The surface this nanobody covers lies mostly across the β-strands of the Ig-like C2-type domain of human OX-2 membrane glycoprotein (CD200). It is a hydrophobic patch of methionine, phenylalanine, leucine and valine, bordered by a lysine, an aspartate and loops with backbone groups open to hydrogen bonding.

Target sequence: QPIVSLHYKFSEDHLNITCSATARPAPMVFWKVPRSGIENSTVTLSHPNGTTSVTSILHIKDPKNQVGKEVICQVLHLGTVTDFKQTVNKG

Starting nanobody: QVQLQESGGGLVQAGGSLRLSCTYSGQTSSIYAIGWFRQAPGKERETVATINIKTGATQYADAVKGRFTISRDNAKDTVYLEMNSLKPEDTAVYYCASLDYGGKDPGFSNWGQGTQVTVSS

Predicted complex (target, then binder):
Amino acid sequence: QPIVSLHYKFSEDHLNITCSATARPAPMVFWKVPRSGIENSTVTLSHPNGTTSVTSILHIKDPKNQVGKEVICQVLHLGTVTDFKQTVNKG
Amino acid sequence: QVQLQESGGGLVQAGGSLRLSCTYSGQTSSIYAIGWFRQAPGKERETVATINIKTGATQYADAVKGRFTISRDNAKDTVYLEMNSLKPEDTAVYYCASLDYGGKDPGFSNWGQGTQVTVSS
Repeated sequence: QPIVSLHYKFSEDHLNITCSATARPAPMVFWKVPRSGIENSTVTLSHPNGTTSVTSILHIKDPKNQVGKEVICQVLHLGTVTDFKQTVNKG
Repeated sequence: QVQLQESGGGLVQAGGSLRLSCTYSGQTSSIYAIGWFRQAPGKERETVATINIKTGATQYADAVKGRFTISRDNAKDTVYLEMNSLKPEDTAVYYCASLDYGGKDPGFSNWGQGTQVTVSS
């Protein structure tokens, strides 16, 4: 079972949503979004115990349309897909 | 509205090779990953290999690691499964399936009809 975290942070006029999954072999991380063209960045880190962390950061500029909406990180590992959900609130 | 079609199955002797093709069409921009799955008579369907069609990253089931290779040709909207060193226990119907956005449940949502692979001794 992958170990997964999902969190978000507002910075000025940006929203960064971070999903990290750790497993052996390396998991895959996807964002369940209406369009595939949304910009993200991904970092992969191999650990000495043979596990790999894959971290994807979804970068959203001018995010007022995202407040109150759910984001879904999908983790695919050895054919199993699990959704991790977070509602974005500004507080 | 994603359609998938497998091809390339057939009868092959143990130790032989086959290449399966999975061609996808329809709303293909929504697809994140393609997987190959197989089901032998009387057994549960099992995962063979998956590929992230955007990055090319792959995962393999232990039973096929080192013998099978999943690959993509995004220009042709096609994913391949190159199967080498085939064994009788690889005999199954092979399915491809897509993972895309918009589904209510987790999991691969669009499935092909399957192609038979038979490995004789």

Residues are numbered sequentially along each chain, without an antibody numbering scheme. All structures here are computed, and the effect of each substitution is inferred from the predicted interface rather than measured.

In the starting binder, Y32 of CDR1 and N52 of CDR2 rest against target F30, while Q59 of CDR2 and framework T47 meet the loop around target L78. CDR3 places L99, P106 and F108 around target V81, and Y101 and G103 beside target K32. This design is the first lead, and each new one is made from the current lead.

## Design 1: Q59F

In terms of predicted binding, Q59F is a large step backward from the current lead. Binder Q59 hydrogen-bonds to the backbone of target A26, L76 and L78 and lies against M28 and H77. With phenylalanine there, no reliable complex emerges, probably because the ring cannot replace the amide's hydrogen bonds.

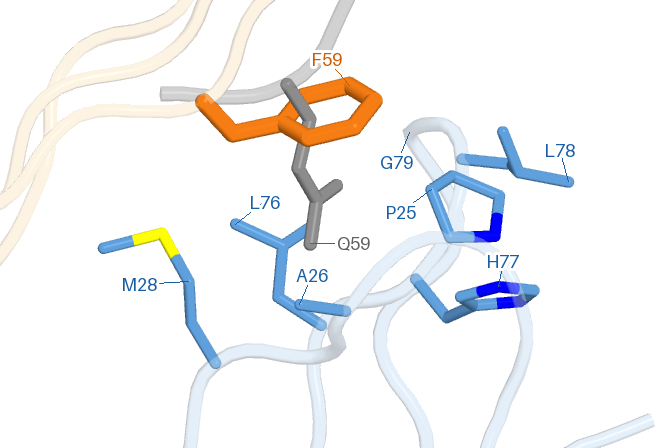
Q59F near target A26, L76 and L78, with the old side chain in gray, the new one in orange and target residues in blue. Only one of the repeated predictions is pictured each time, with dashes for its possible hydrogen bonds; the discussion ignores those that don't recur across predictions.

## Design 2: N52I

According to the prediction, the N52I variant binds far worse than the current lead. Binder N52 sits against target M28 and F30. Isoleucine might seem to suit such nonpolar neighbors, yet the binder's placement becomes uncertain. Its branched shape may fit this spot poorly.

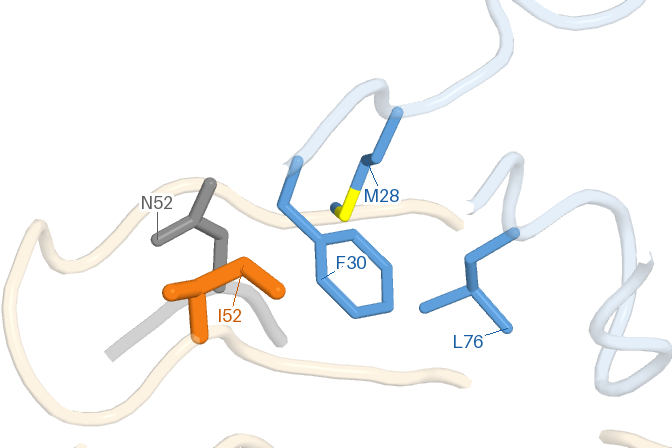
N52I beside target M28, F30 and L76.

## Design 3: N52L+Q59N+D105G

With N52L+Q59N+D105G, modelled binding deteriorates sharply. Leucine brings another branched hydrocarbon to binder position 52, asparagine shortens the reach of the amide at 59, and glycine replaces a CDR3 aspartate that only grazes target K32. No dependable arrangement is found. The shorter amide may fall short of the target backbone, but the three effects cannot be separated.

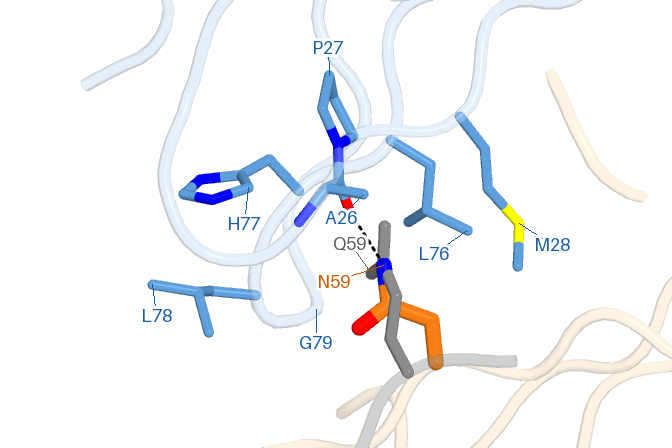
Q59N with target A26, M28, L76 and L78.

## Design 4: N52S+G103S+G107S

For predicted binding, N52S+G103S+G107S is an improvement over the current lead. Binder S52 keeps the contact with target F30 but gives up M28. In CDR3, S103 preserves the backbone hydrogen bond to target K32, S107 remains at the fringe of target V81, and P106 gains contact with target T82.

Replacing two glycines may steady the loop, though no single serine can be credited. All three carry forward in the new lead.

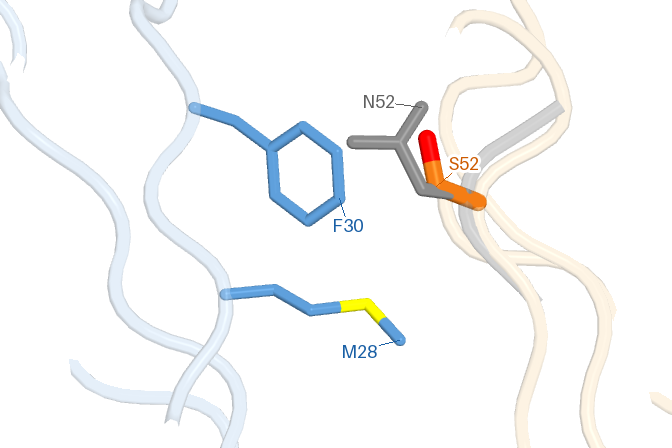
N52S next to target M28 and F30.

## Design 5: F108Y

The F108Y variant is predicted to bind worse than the current lead. Binder F108 nestles against target L76, G79 and V81, whereas tyrosine keeps only V81. Binder T47 also loses a hydrogen bond to the backbone of target L78, and L99 parts from target F30, although binder T50 gains target M28. The added hydroxyl seems poorly suited to this nonpolar site.

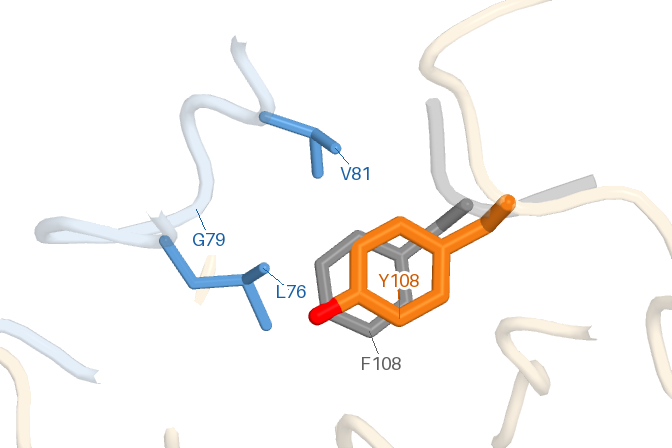
F108Y among target L76, G79 and V81.

## Design 6: Y32R+Q59I+L99Y

With Y32R+Q59I+L99Y, computed binding falls steeply. In the current lead, Y32 and L99 both touch target F30, and L99 also meets target L76 and V81. The variant brings charge and bulk to this patch while removing the amide at binder position 59. It has no trustworthy docked structure, and any of the three could be responsible.

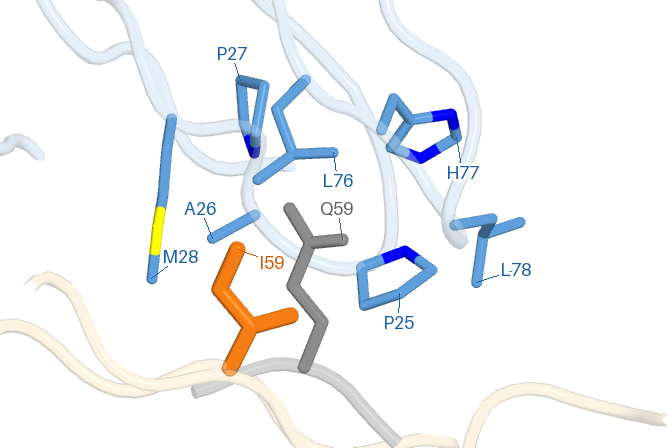
Q59I facing target A26, M28, L76 and L78.

## Design 7: Y32L

In terms of predicted binding, Y32L is a step forward from the current lead. Leucine stays against target F30 but lacks the tyrosine's hydrogen bond to the backbone of target W31. Elsewhere, binder Q59 regains target H77, while binder S52 and Y101 lose target F30 and P34, respectively.

Nonpolar fit appears to matter more here than that hydrogen bond. L32 joins the three serines in the current lead.

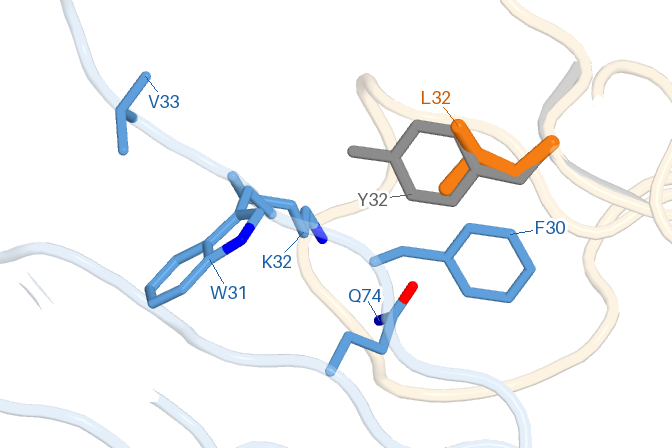
Y32L with target F30, W31 and Q74.

## Design 8: A57T+Q59I+F108Y

According to the prediction, A57T+Q59I+F108Y binds much worse than the current lead. Binder A57, in CDR2, only brushes target M28, but the other two substitutions remove the Q59 amide and repeat a tyrosine that was unfavorable alone. They are the likelier causes, although the complex is too uncertain to inspect.

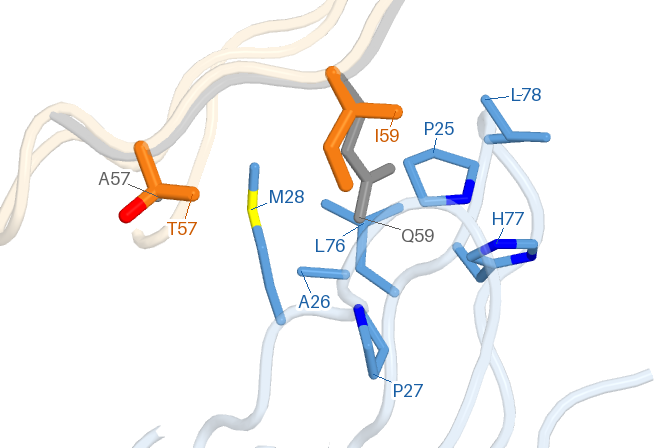
Q59I and A57T laid onto the earlier design's pose, near target A26, M28 and L78.

## Design 9: F108I

With F108I, expected binding deteriorates greatly. The phenylalanine ring spans target L76, G79 and V81, and with isoleucine the binder finds no convincing position. Hydrophobicity alone seems insufficient: together with F108Y, this suggests a site suited to a flat, wholly nonpolar ring.

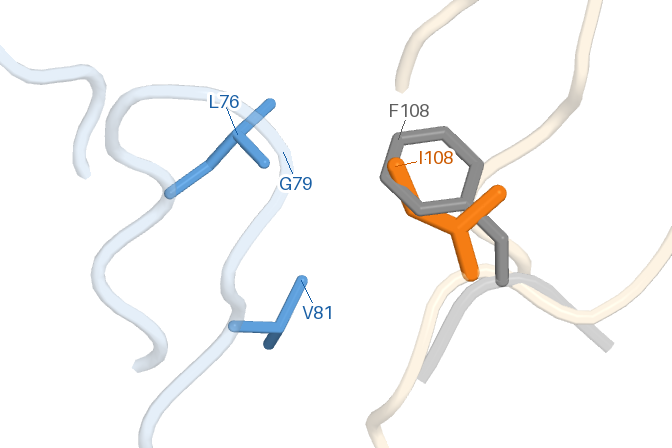
F108I beside target L76, G79 and V81.

## Design 10: L32A+I51L+A57S

For modelled binding, L32A+I51L+A57S is a major setback. Binder A32 still touches target F30, and CDR2 positions 51 and 57 stay at the edge of target M28. Binder K54 even gains a hydrogen bond to target N40, and Y101 reaches target F30. These contacts do not explain the loss, though alanine offers less nonpolar surface than leucine.

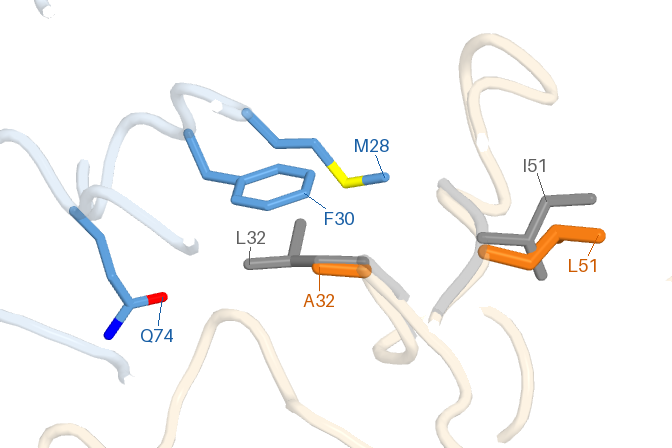
L32A and I51L with target M28, F30 and Q74.

## Design 11: L32V+L99M+Y101D

The L32V+L99M+Y101D variant is predicted to bind far worse than the current lead. Binder V32 retains target F30, and M99 retains target F30, Q74 and V81. Binder Y101 lies along target K32 and hydrogen-bonds to the backbone of V33, whereas aspartate hardly reaches the lysine despite its opposite charge. Binder S52 regains target F30, and Q59 loses target H77. Position 101 changes most visibly, but that does not establish it as the cause.

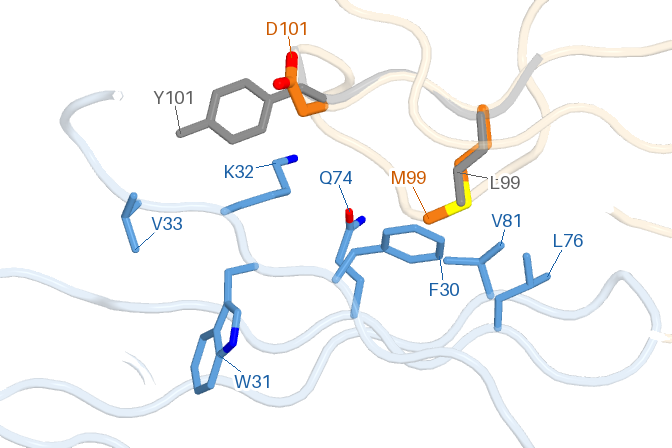
L99M and Y101D near target F30, K32, V33 and V81.

## Design 12: Y101R

With Y101R, predicted binding persists essentially unchanged, and the current lead stays. Arginine makes only glancing contact with target K32 and drops the hydrogen bond to target V33. Those tyrosine contacts therefore look dispensable, so their loss alone is unlikely to explain design 11.

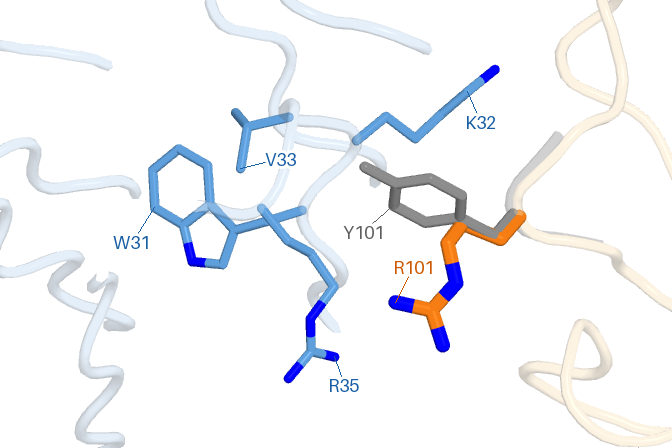
Y101R alongside target K32, V33 and R35.

## Design 13: A57F+Q59N+L99A

In terms of computed binding, A57F+Q59N+L99A is a long step backward. It adds bulk near target M28, shortens the amide that reaches the target backbone, and trims the leucine covering target F30, Q74 and V81. Each could plausibly hurt, and there is no credible bound structure to distinguish them.

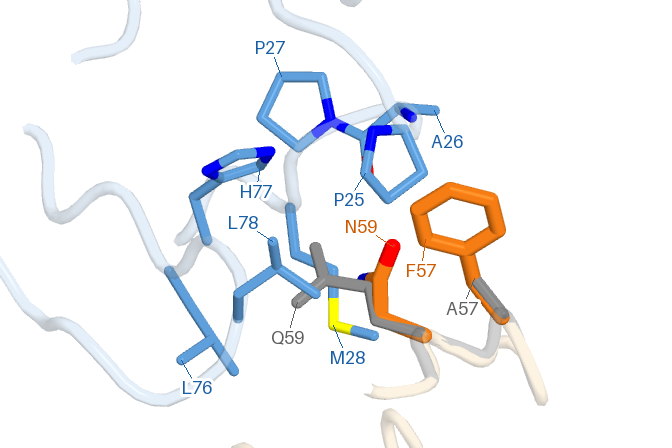
Q59N and A57F laid onto the earlier design's pose, with target A26, M28 and L76.

## Design 14: L32F+A33G+A57H

The prediction has L32F+A33G+A57H binding much worse than the current lead. Rings replace binder L32, against target F30, and A57, near target M28. Glycine removes a CDR1 methyl group that skims target F30 and L76. Crowding or a looser loop could be at fault, but the binding geometry is unresolved.

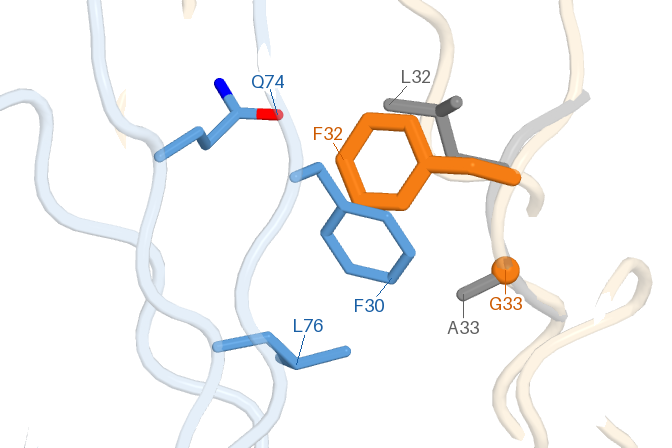
L32F and A33G laid onto the earlier design's pose, beside target F30, Q74 and L76.

## Design 15: I51V+L99Q+K104Q

With I51V+L99Q+K104Q, modelled binding drops sharply. Binder I51 and K104 have only marginal contact with target M28 and K32, respectively, while L99 sits against target F30, Q74 and V81. A polar amide in that largely hydrophobic setting is the main suspect, though no reliable complex is available to check.

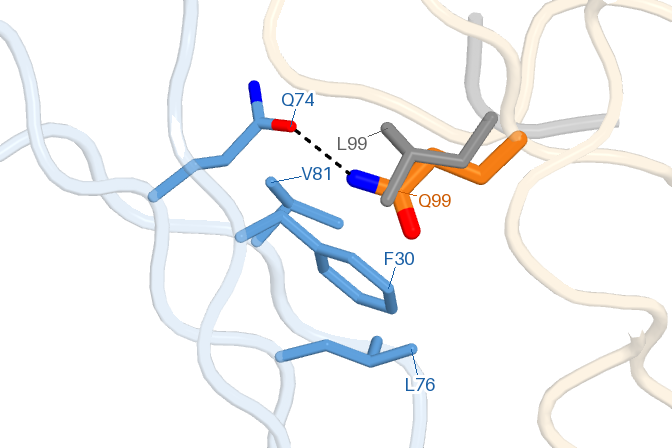
L99Q among target F30, Q74, L76 and V81.

## Design 16: L99Y+Y101I+S107W

For predicted binding, L99Y+Y101I+S107W is a large loss. This reshapes CDR3, putting two bulky aromatics near target V81 and removing the tyrosine beside target K32. The binder can no longer be placed with confidence, perhaps because the enlarged loop cannot lie against the strands.

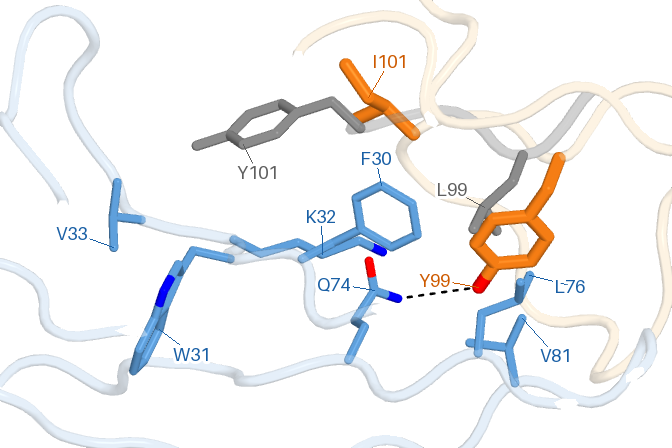
L99Y and Y101I with target F30, K32, V33 and V81.

## Design 17: L32V+I51L+Y101R

According to the prediction, L32V+I51L+Y101R binds worse than the current lead. Binder V32 keeps target F30, S52 regains it, and L51 remains peripheral to target M28. Binder R101 again gives up the tyrosine's hold on target K32 and V33. Since Y101R alone is neutral, the cost probably comes from L32V, I51L or the combination.

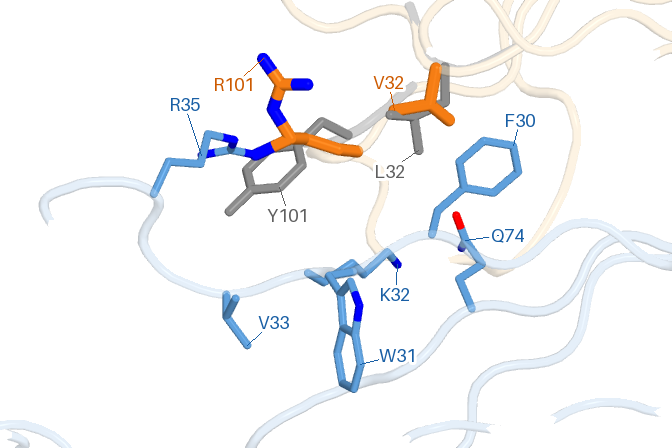
Y101R and L32V near target F30, K32 and V33.

## Design 18: S29F+G102Y+D105E

With S29F+G102Y+D105E, predicted binding improves, and all three substitutions carry forward. Binder position 29 in CDR1 and positions 102 and 105 in CDR3 make no consistent contact with the target before or after. The contacts thus leave the gain unexplained, though an effect on loop shape is possible.

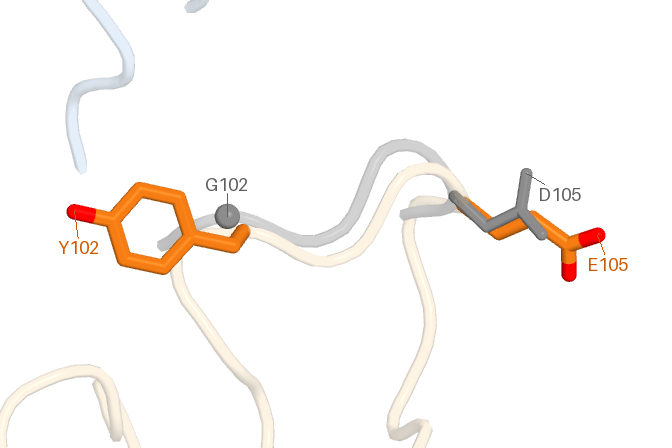
G102Y and D105E, with no target residue close enough to be drawn.

## What this target wants from a binder

Design 18 is the best overall, combining S29F+Y32L+N52S+G102Y+G103S+D105E+G107S. Its interface is modelled with confidence, and it is predicted to bind far better than the starting nanobody.

Final sequence: QVQLQESGGGLVQAGGSLRLSCTYSGQTFSILAIGWFRQAPGKERETVATISIKTGATQYADAVKGRFTISRDNAKDTVYLEMNSLKPEDTAVYYCASLDYYSKEPSFSNWGQGTQVTVSS

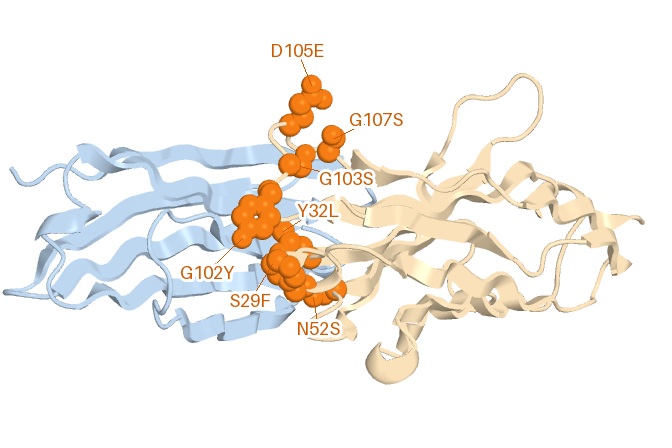
The whole final complex, with the target in pale blue, the binder in pale orange and side chains that differ from the start as orange spheres.

The predictions favor a binder that covers the hydrophobic patch and hydrogen-bonds to the backbone at its edge. Single substitutions support glutamine at 59 for the backbone of target A26, L76 and L78, phenylalanine at 108 over target L76, G79 and V81, and leucine at 32 against target F30. Leucine also seems preferred at 99, though it is only ever changed alongside other residues. Binder T47 at target L78 and G79, P106 along target V81 to D83, and the S103 backbone at target K32 round out the interface, together with Y101, which can give way to arginine.

Serines at binder positions 52, 103 and 107 are favored as a group, as are F29, Y102 and E105 away from the contact surface. The predictions argue against replacing Q59, putting isoleucine at 52, or giving 108 a hydroxyl or an aliphatic isoleucine. More tentatively, they favor keeping 57 small and keeping medium-sized, nonpolar leucines at 32 and 99.